The target is a Eubacteriales protein annotated as "Transposase and inactivated derivatives".

Target sequence: MHDYNTILGVIELRLSKVSYDSVQKRYRIGRSGIALIMNRYKDSGLSLDDLRQMPASKVVDLIYPKENLRHKDIPLPDFEKIHEQMIQMGKHADLSFLWIDYKKEHPNGYQLAQFYKLYRDFMVDTYGTSKTSMPVERIPGEKMYIDWL

Starting nanobody, numbered sequentially along the chain: QVQLQESGGGLVQPGSSLRLSCAASGFTTDDSSMHWVRQAPGKGPEWVSIIIVSTGIINYATSVKGRFSISRDNPSKTLYLQMNSLRPEDSAVYYCARPDQGNFDGDLWGVFPKRGQGTQVTVSS

Predicted structure:
Amino acid sequence: MHDYNTILGVIELRLSKVSYDSVQKRYRIGRSGIALIMNRYKDSGLSLDDLRQMPASKVVDLIYPKENLRHKDIPLPDFEKIHEQMIQMGKHADLSFLWIDYKKEHPNGYQLAQFYKLYRDFMVDTYGTSKTSMPVERIPGEKMYIDWL
Amino acid sequence: QVQLQESGGGLVQPGSSLRLSCAASGFTTDDSSMHWVRQAPGKGPEWVSIIIVSTGIINYATSVKGRFSISRDNPSKTLYLQMNSLRPEDSAVYYCARPDQGNFDGDLWGVFPKRGQGTQVTVSS
């Protein structure tokens, strides 16, 4: 987490197309820290002049929001329904299809990597396992076809 | 057995464009998703984009939305990633990948164990 002066300095230099290496040296910040600042700045829709007129604490909160506030604004997937759909799809199950449906209803919803993590957490919390695979023998009378290869 | 081969990477200047290709074989159905995942040196994998093969429905990571475009030629089963307005932070090895159905442990490589050898994209001034 970096202070107000580093945040504004990084944004200013990157908007002026100063290389990542030069920015890293000047502000003692890693490449991932620069990328985070620039992505959050871009997502804000605010100009650099807008940030300069804001209280310093608000600029820091914009770039480094408290974890709980961010979670409150993002719609939680209905993982019980999603799990039922995964079971019904059987050998055709692909969680990313269900993520696509979630993003259609909630364009500001979780990105795919976080969606997968939250589904895993739901599985562990609810069933004590992170594995959602169904043994094919649990589908009575159906011939086994493995087509994920 | 799915076999994937990425190509089209290179060394380019910021603001340039590149088009990555992924040749895929061994599919027996068209009910799967295909993805681009990238990994920069010393970092974990980052998901980039998805296409649903059967419907053509597409989505992107926030970091590349508006700059990258995924597509697929269904007859040849070739997956493409058109990368415009490239930035130094886009430098990575790019992989085309399919998810493992039912394994969600670990990082994104646990989700995407079936992938090619990757193609290097380097964006530097």

Every structure and binding verdict here comes from computation, and none has been measured.

The first mutant puts Q101P into CDR3 of the starting nanobody, which is the template until something beats it. Q101 rests against target A93 and hydrogen-bonds to its backbone. With Q101P installed, the binder is predicted to be equivalent, so the template stays. Proline only brushes target K91 and A93, while binder F104 gains contact with target R120, which may offset the lost bond.

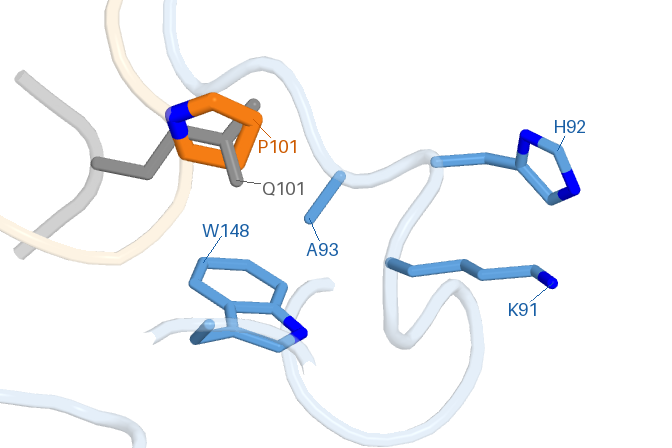
Q101P beside target K91, H92 and A93, with the old side chain in gray, the new one in orange and target residues in blue. Only one of the repeated predictions is pictured each time, with dashes for its possible hydrogen bonds; the text goes by what most predictions agree on, which may be fewer bonds.

G102N replaces a CDR3 glycine whose backbone hydrogen-bonds to that of target T132. The mutant is modelled as a comparable hit and is not kept. Asparagine just grazes target S130, K131 and T132, but a new hydrogen bond from binder H35 to target S96 may compensate.

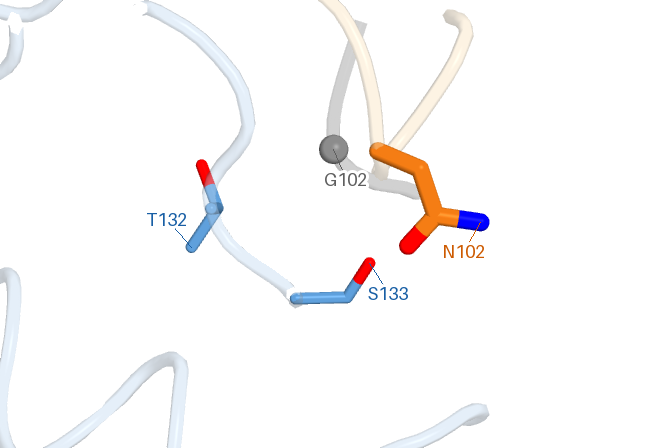
G102N near target T132 and S133.

In CDR1, S33V replaces a serine that hydrogen-bonds to target D94 and S96 and lies against F97. The computed outcome is a loss of binding, with no reliable pose. Valine has no hydroxyl, so it probably leaves those polar partners unsatisfied.

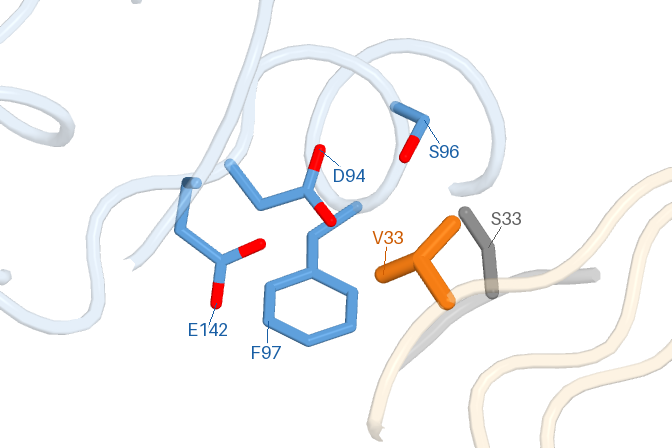
S33V with target D94, S96 and F97.

F104Y adds a hydroxyl to the CDR3 ring that sits among target M86, L95, Y116, Y119 and T132. Against the template, this mutant loses on predicted affinity. It cannot be placed with confidence, but the hydroxyl may be hard to accommodate in this largely hydrophobic pocket without other adjustments.

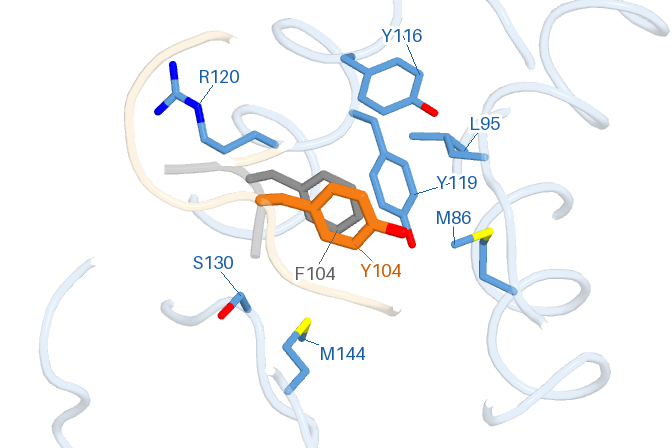
F104Y among target M86, L95, Y116 and Y119.

The next mutant combines Q101P, F104Y and K114Y in CDR3. Q101 contacts target A93, F104 occupies the pocket just described, and K114 has no lasting partner. It is predicted to bind about the same as the template, which stays.

The pose shifts, and P101 makes only glancing contacts. Y104 hydrogen-bonds to target T132 and reaches M123, while Y114 lies against target I146 and D147. Tyrosine at 104 is therefore tolerated in this company, perhaps because the new pose gives its hydroxyl a partner.

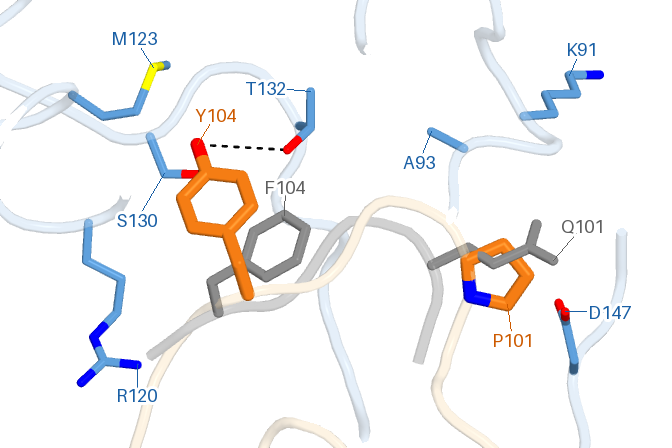
F104Y and Q101P near target A93, R120, M123 and T132, with the old binder laid onto the new pose.

P99N, G102S and F104M also arrive together in CDR3. P99 lightly touches target D94 and Y116, G102 pairs with the target T132 backbone, and F104 fills its pocket. With these installed, the binder is expected to be inferior. No trustworthy pose emerges; changing both a proline and a glycine could reshape the loop, but no replacement can be blamed individually.

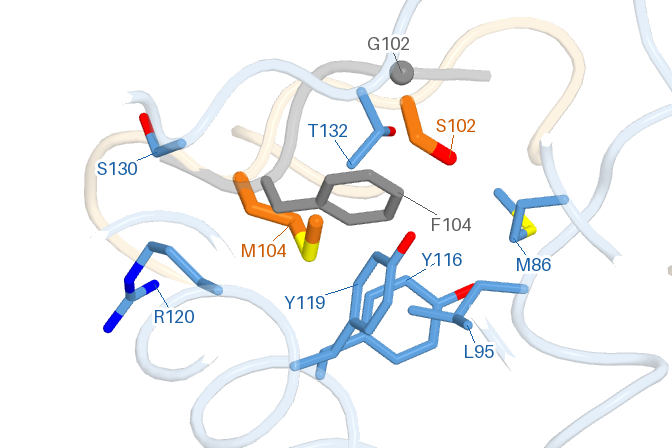
F104M and G102S laid onto the template's pose, near target Y116, Y119 and T132.

T28V in CDR1, with R98K and K114A in CDR3, changes residues that have no consistent target contact. The result is a comparable hit in the prediction, and it is set aside. The new side chains do not engage the target either, which probably explains the tie, although the pose moves and binder F112 leaves target L112.

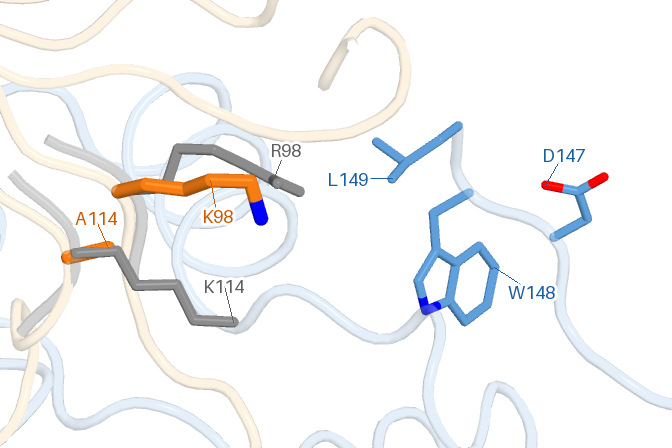
K114A and R98K, with target D147, W148 and L149.

P99M alters just the proline that skims target D94 and Y116. The predicted outcome is a loss of binding, without a dependable pose. Since P99 touches so little, its job may be to hold the base of CDR3 in shape.

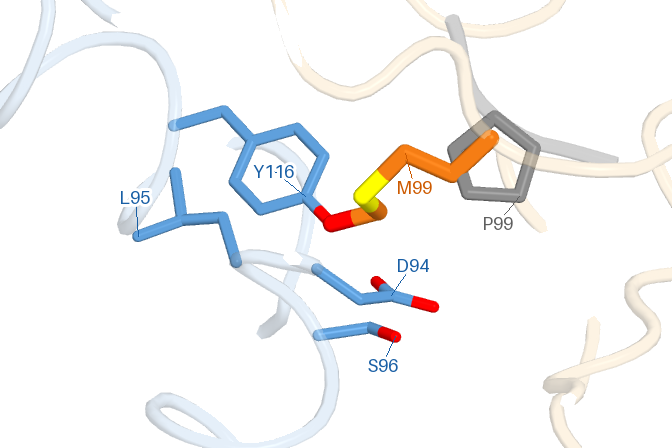
P99M near target D94, L95, S96 and Y116.

S32Y enlarges a CDR1 serine at the fringe of target D94 and F97. Against the template, it loses on computed affinity. The model finds no convincing placement, and one possibility is that the ring crowds the region where binder S33 makes its hydrogen bonds.

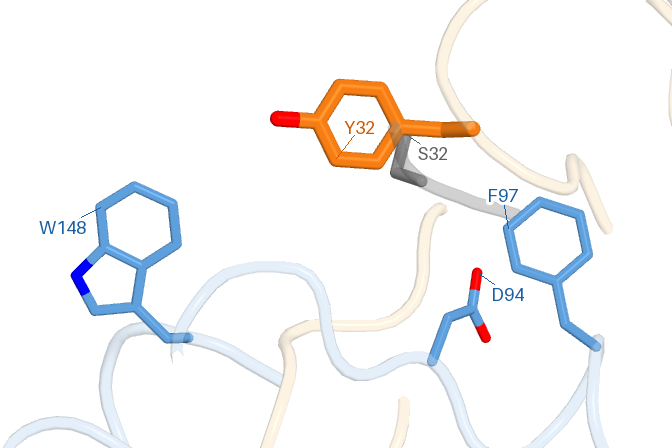
S32Y with target D94, F97 and W148.

F104L puts an aliphatic side chain in place of the ring contacting target M86, L95, Y116, Y119 and T132. Relative to the template, it is predicted to bind the same and is not carried forward. Leucine gives up M86 and L95 but adds target R120, and binder Q101 gains hydrogen bonds to target D94, L95 and T132. Aromaticity seems dispensable here, at least when the loop can find other contacts.

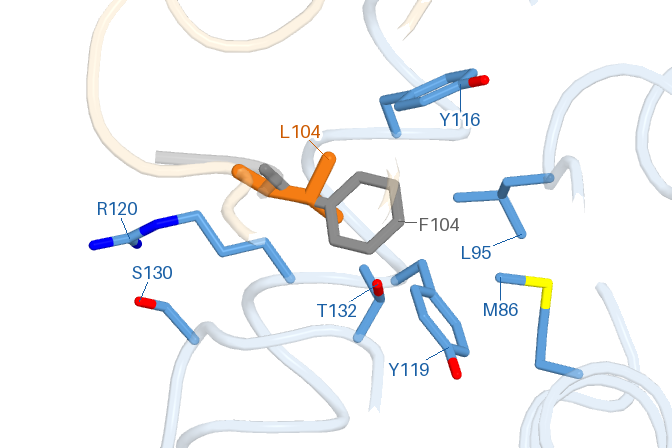
F104L among target M86, L95, Y116, Y119 and R120.

Next come I57A in CDR2 and Q101P and V111I in CDR3, where the old residues contact target I100, A93 and Y116, respectively. With all three installed, the binder is predicted to be far superior, and it becomes the template.

In a shifted pose, A57 and P101 barely reach the target, I111 stays against target Y116, and binder F104 picks up target R120. Q101P alone was neutral, which points to the other replacements or to the combination. Less bulk at 57 and more at 111 may let the binder seat better, though the contacts alone don't explain so large a gain.

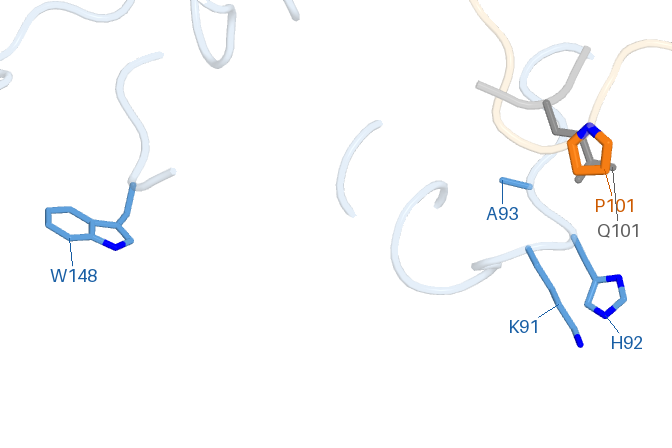
Q101P in the triple mutant, near target K91, H92 and A93.

On that template, T55R replaces a CDR2 threonine with no regular target partner. This mutant is modelled as a stronger hit and is carried forward. Arginine lies along target F97 and forms a salt bridge with D101, so its length and charge probably recruit surface that threonine could not use. Binder A57 also settles onto target I100, while binder I50 loses contact with target S96.

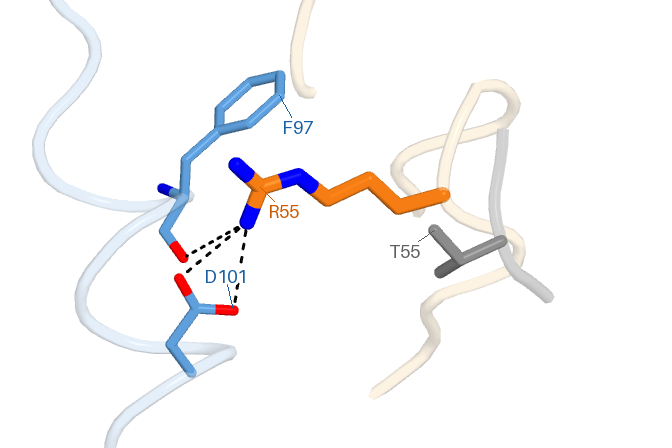
T55R with target F97 and D101.

G106S gives a side chain to a CDR3 glycine that now only grazes target R120. The computed outcome is a gain in binding, and the template takes it on. Serine nestles against target K117 and R120. Nearby, binder G102 and F104 gain backbone hydrogen bonds to target M134 and T132, respectively. A better-seated loop plausibly outweighs the losses, which include the bond from binder S33 to target S96 and the contact of F104 with target Y116.

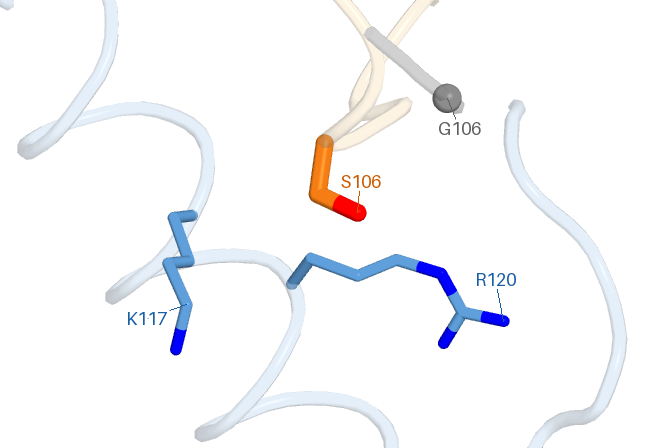
G106S beside target K117 and R120.

N59L replaces the CDR2 asparagine resting on target W99. Against the template, the mutant loses on predicted affinity. Leucine reaches target I100 and K103 as well as W99, but the pose shifts, breaking backbone hydrogen bonds from binder Y60 to target Q111 and from binder G102 to target A93 and M134. The extra hydrophobic contact apparently doesn't pay for them.

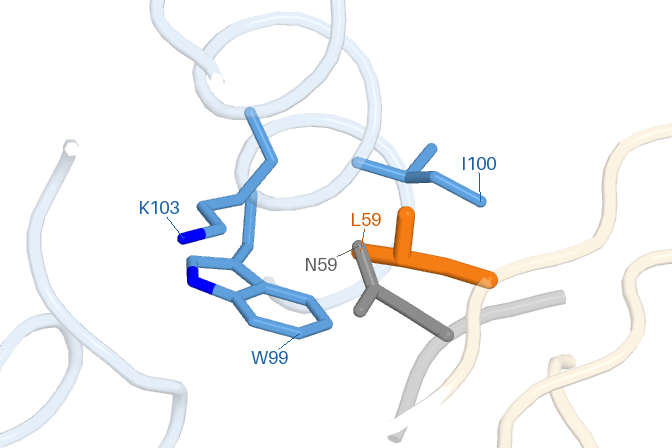
N59L with target W99, I100 and K103.

S32A, N59P and I111W span all three CDRs. S32 brushes target D94 and F97, N59 meets target W99, and I111 leans on target Y116. With these installed, the binder is expected to be far inferior, and its pose is unresolved. Proline could distort the strand or tryptophan could be too bulky, but their effects can't be separated.

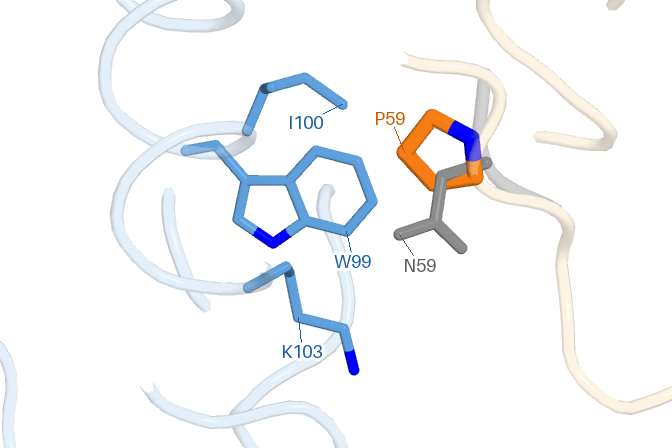
N59P laid onto the template's pose, near target W99, I100 and K103.

I50M changes a CDR2 isoleucine that sits against target I100. It comes out as a far weaker predicted hit than the template. Methionine contacts target S96 and W99 instead, suggesting that the compact, branched isoleucine fits against I100 in a way the flexible chain does not.

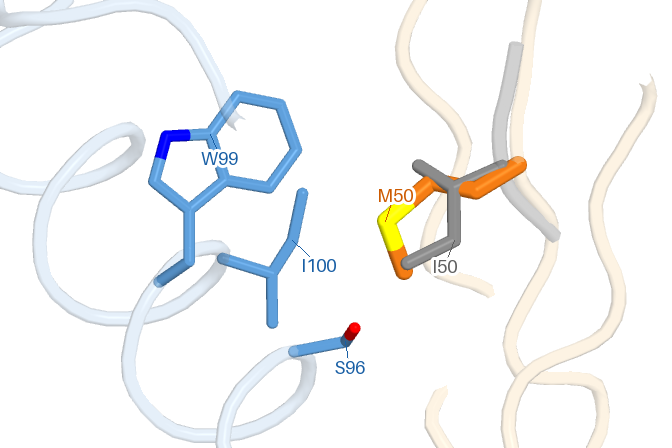
I50M with target S96, W99 and I100.

D100Y, G102V and F112Y all lie in CDR3. D100 and F112 only skim target A93 and L112, respectively, while G102 bonds to the backbones of target A93 and M134. Relative to the template, this mutant is predicted to bind far worse. There is no credible pose to inspect; valine may disturb the backbone pairing, though either tyrosine could contribute.

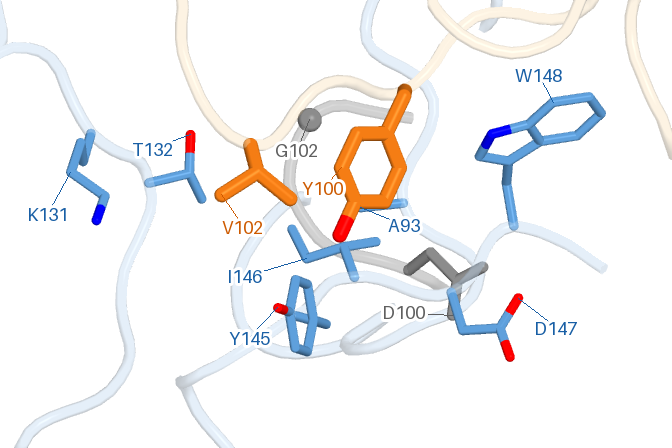
G102V and D100Y near target A93, K131 and T132.

G102N, D105S and I111V change that same glycine, the aspartate that contacts and backbone-pairs with target T132, and the isoleucine on target Y116. The computed outcome is a large loss of binding.

The pose moves: N102 has no stable contact, S105 merely brushes target R120, and V111 remains on Y116. Binder F104 also loses target M123 and T129. Lost backbone pairing is a likely cause, but G102N was neutral in the starting design, so any cost it carries depends on context.

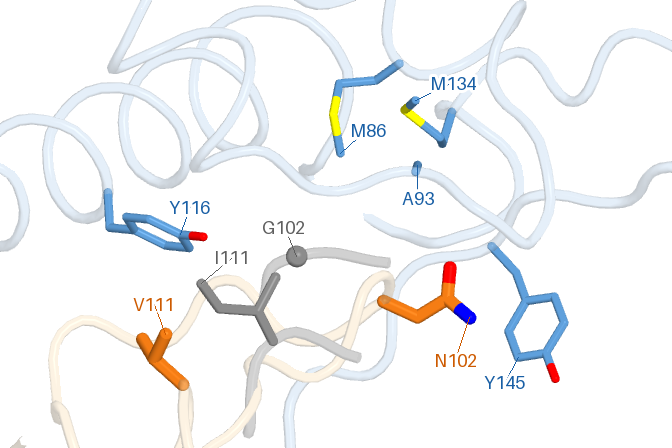
G102N and I111V with target A93, Y116 and M134.

The best design overall carries T55R, I57A, Q101P, G106S and V111I. It is predicted to bind far better than the start, with a confidently modelled interface.

Its sequence: QVQLQESGGGLVQPGSSLRLSCAASGFTTDDSSMHWVRQAPGKGPEWVSIIIVSRGAINYATSVKGRFSISRDNPSKTLYLQMNSLRPEDSAVYYCARPDPGNFDSDLWGIFPKRGQGTQVTVSS

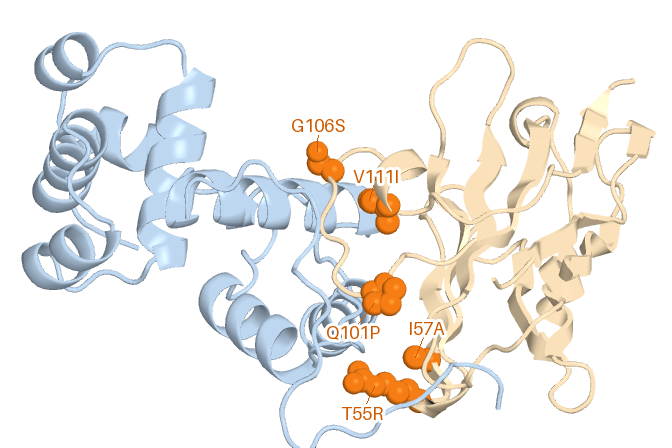
The whole final complex, with the target pale blue, the binder pale orange and side chains that differ from the start as orange spheres.

For this target, the predictions favor a binder that covers the helical patch at F97, W99 and I100 using binder W47, I50, I52 and N59. A long, positive side chain at binder 55 reaches target D101, and a small hydroxyl-bearing one at 33 serves target D94. Alanine at 57, proline at 101 and isoleucine at 111 are favored as a set, with the last resting on target Y116.

In CDR3, they favor backbone pairing from G102 to target A93 and M134, and from F104 and D105 to target T132. Position 104 suits a hydrophobic side chain, with leucine matching phenylalanine in the starting design, and serine at 106 fits against target K117 and R120.

The predictions argue against valine at binder 33, tyrosine at 32, methionine at 50 or 99, and tyrosine at 104 on its own. They also discourage adding hydrophobic contact at the expense of backbone hydrogen bonds, as leucine at 59 appears to do.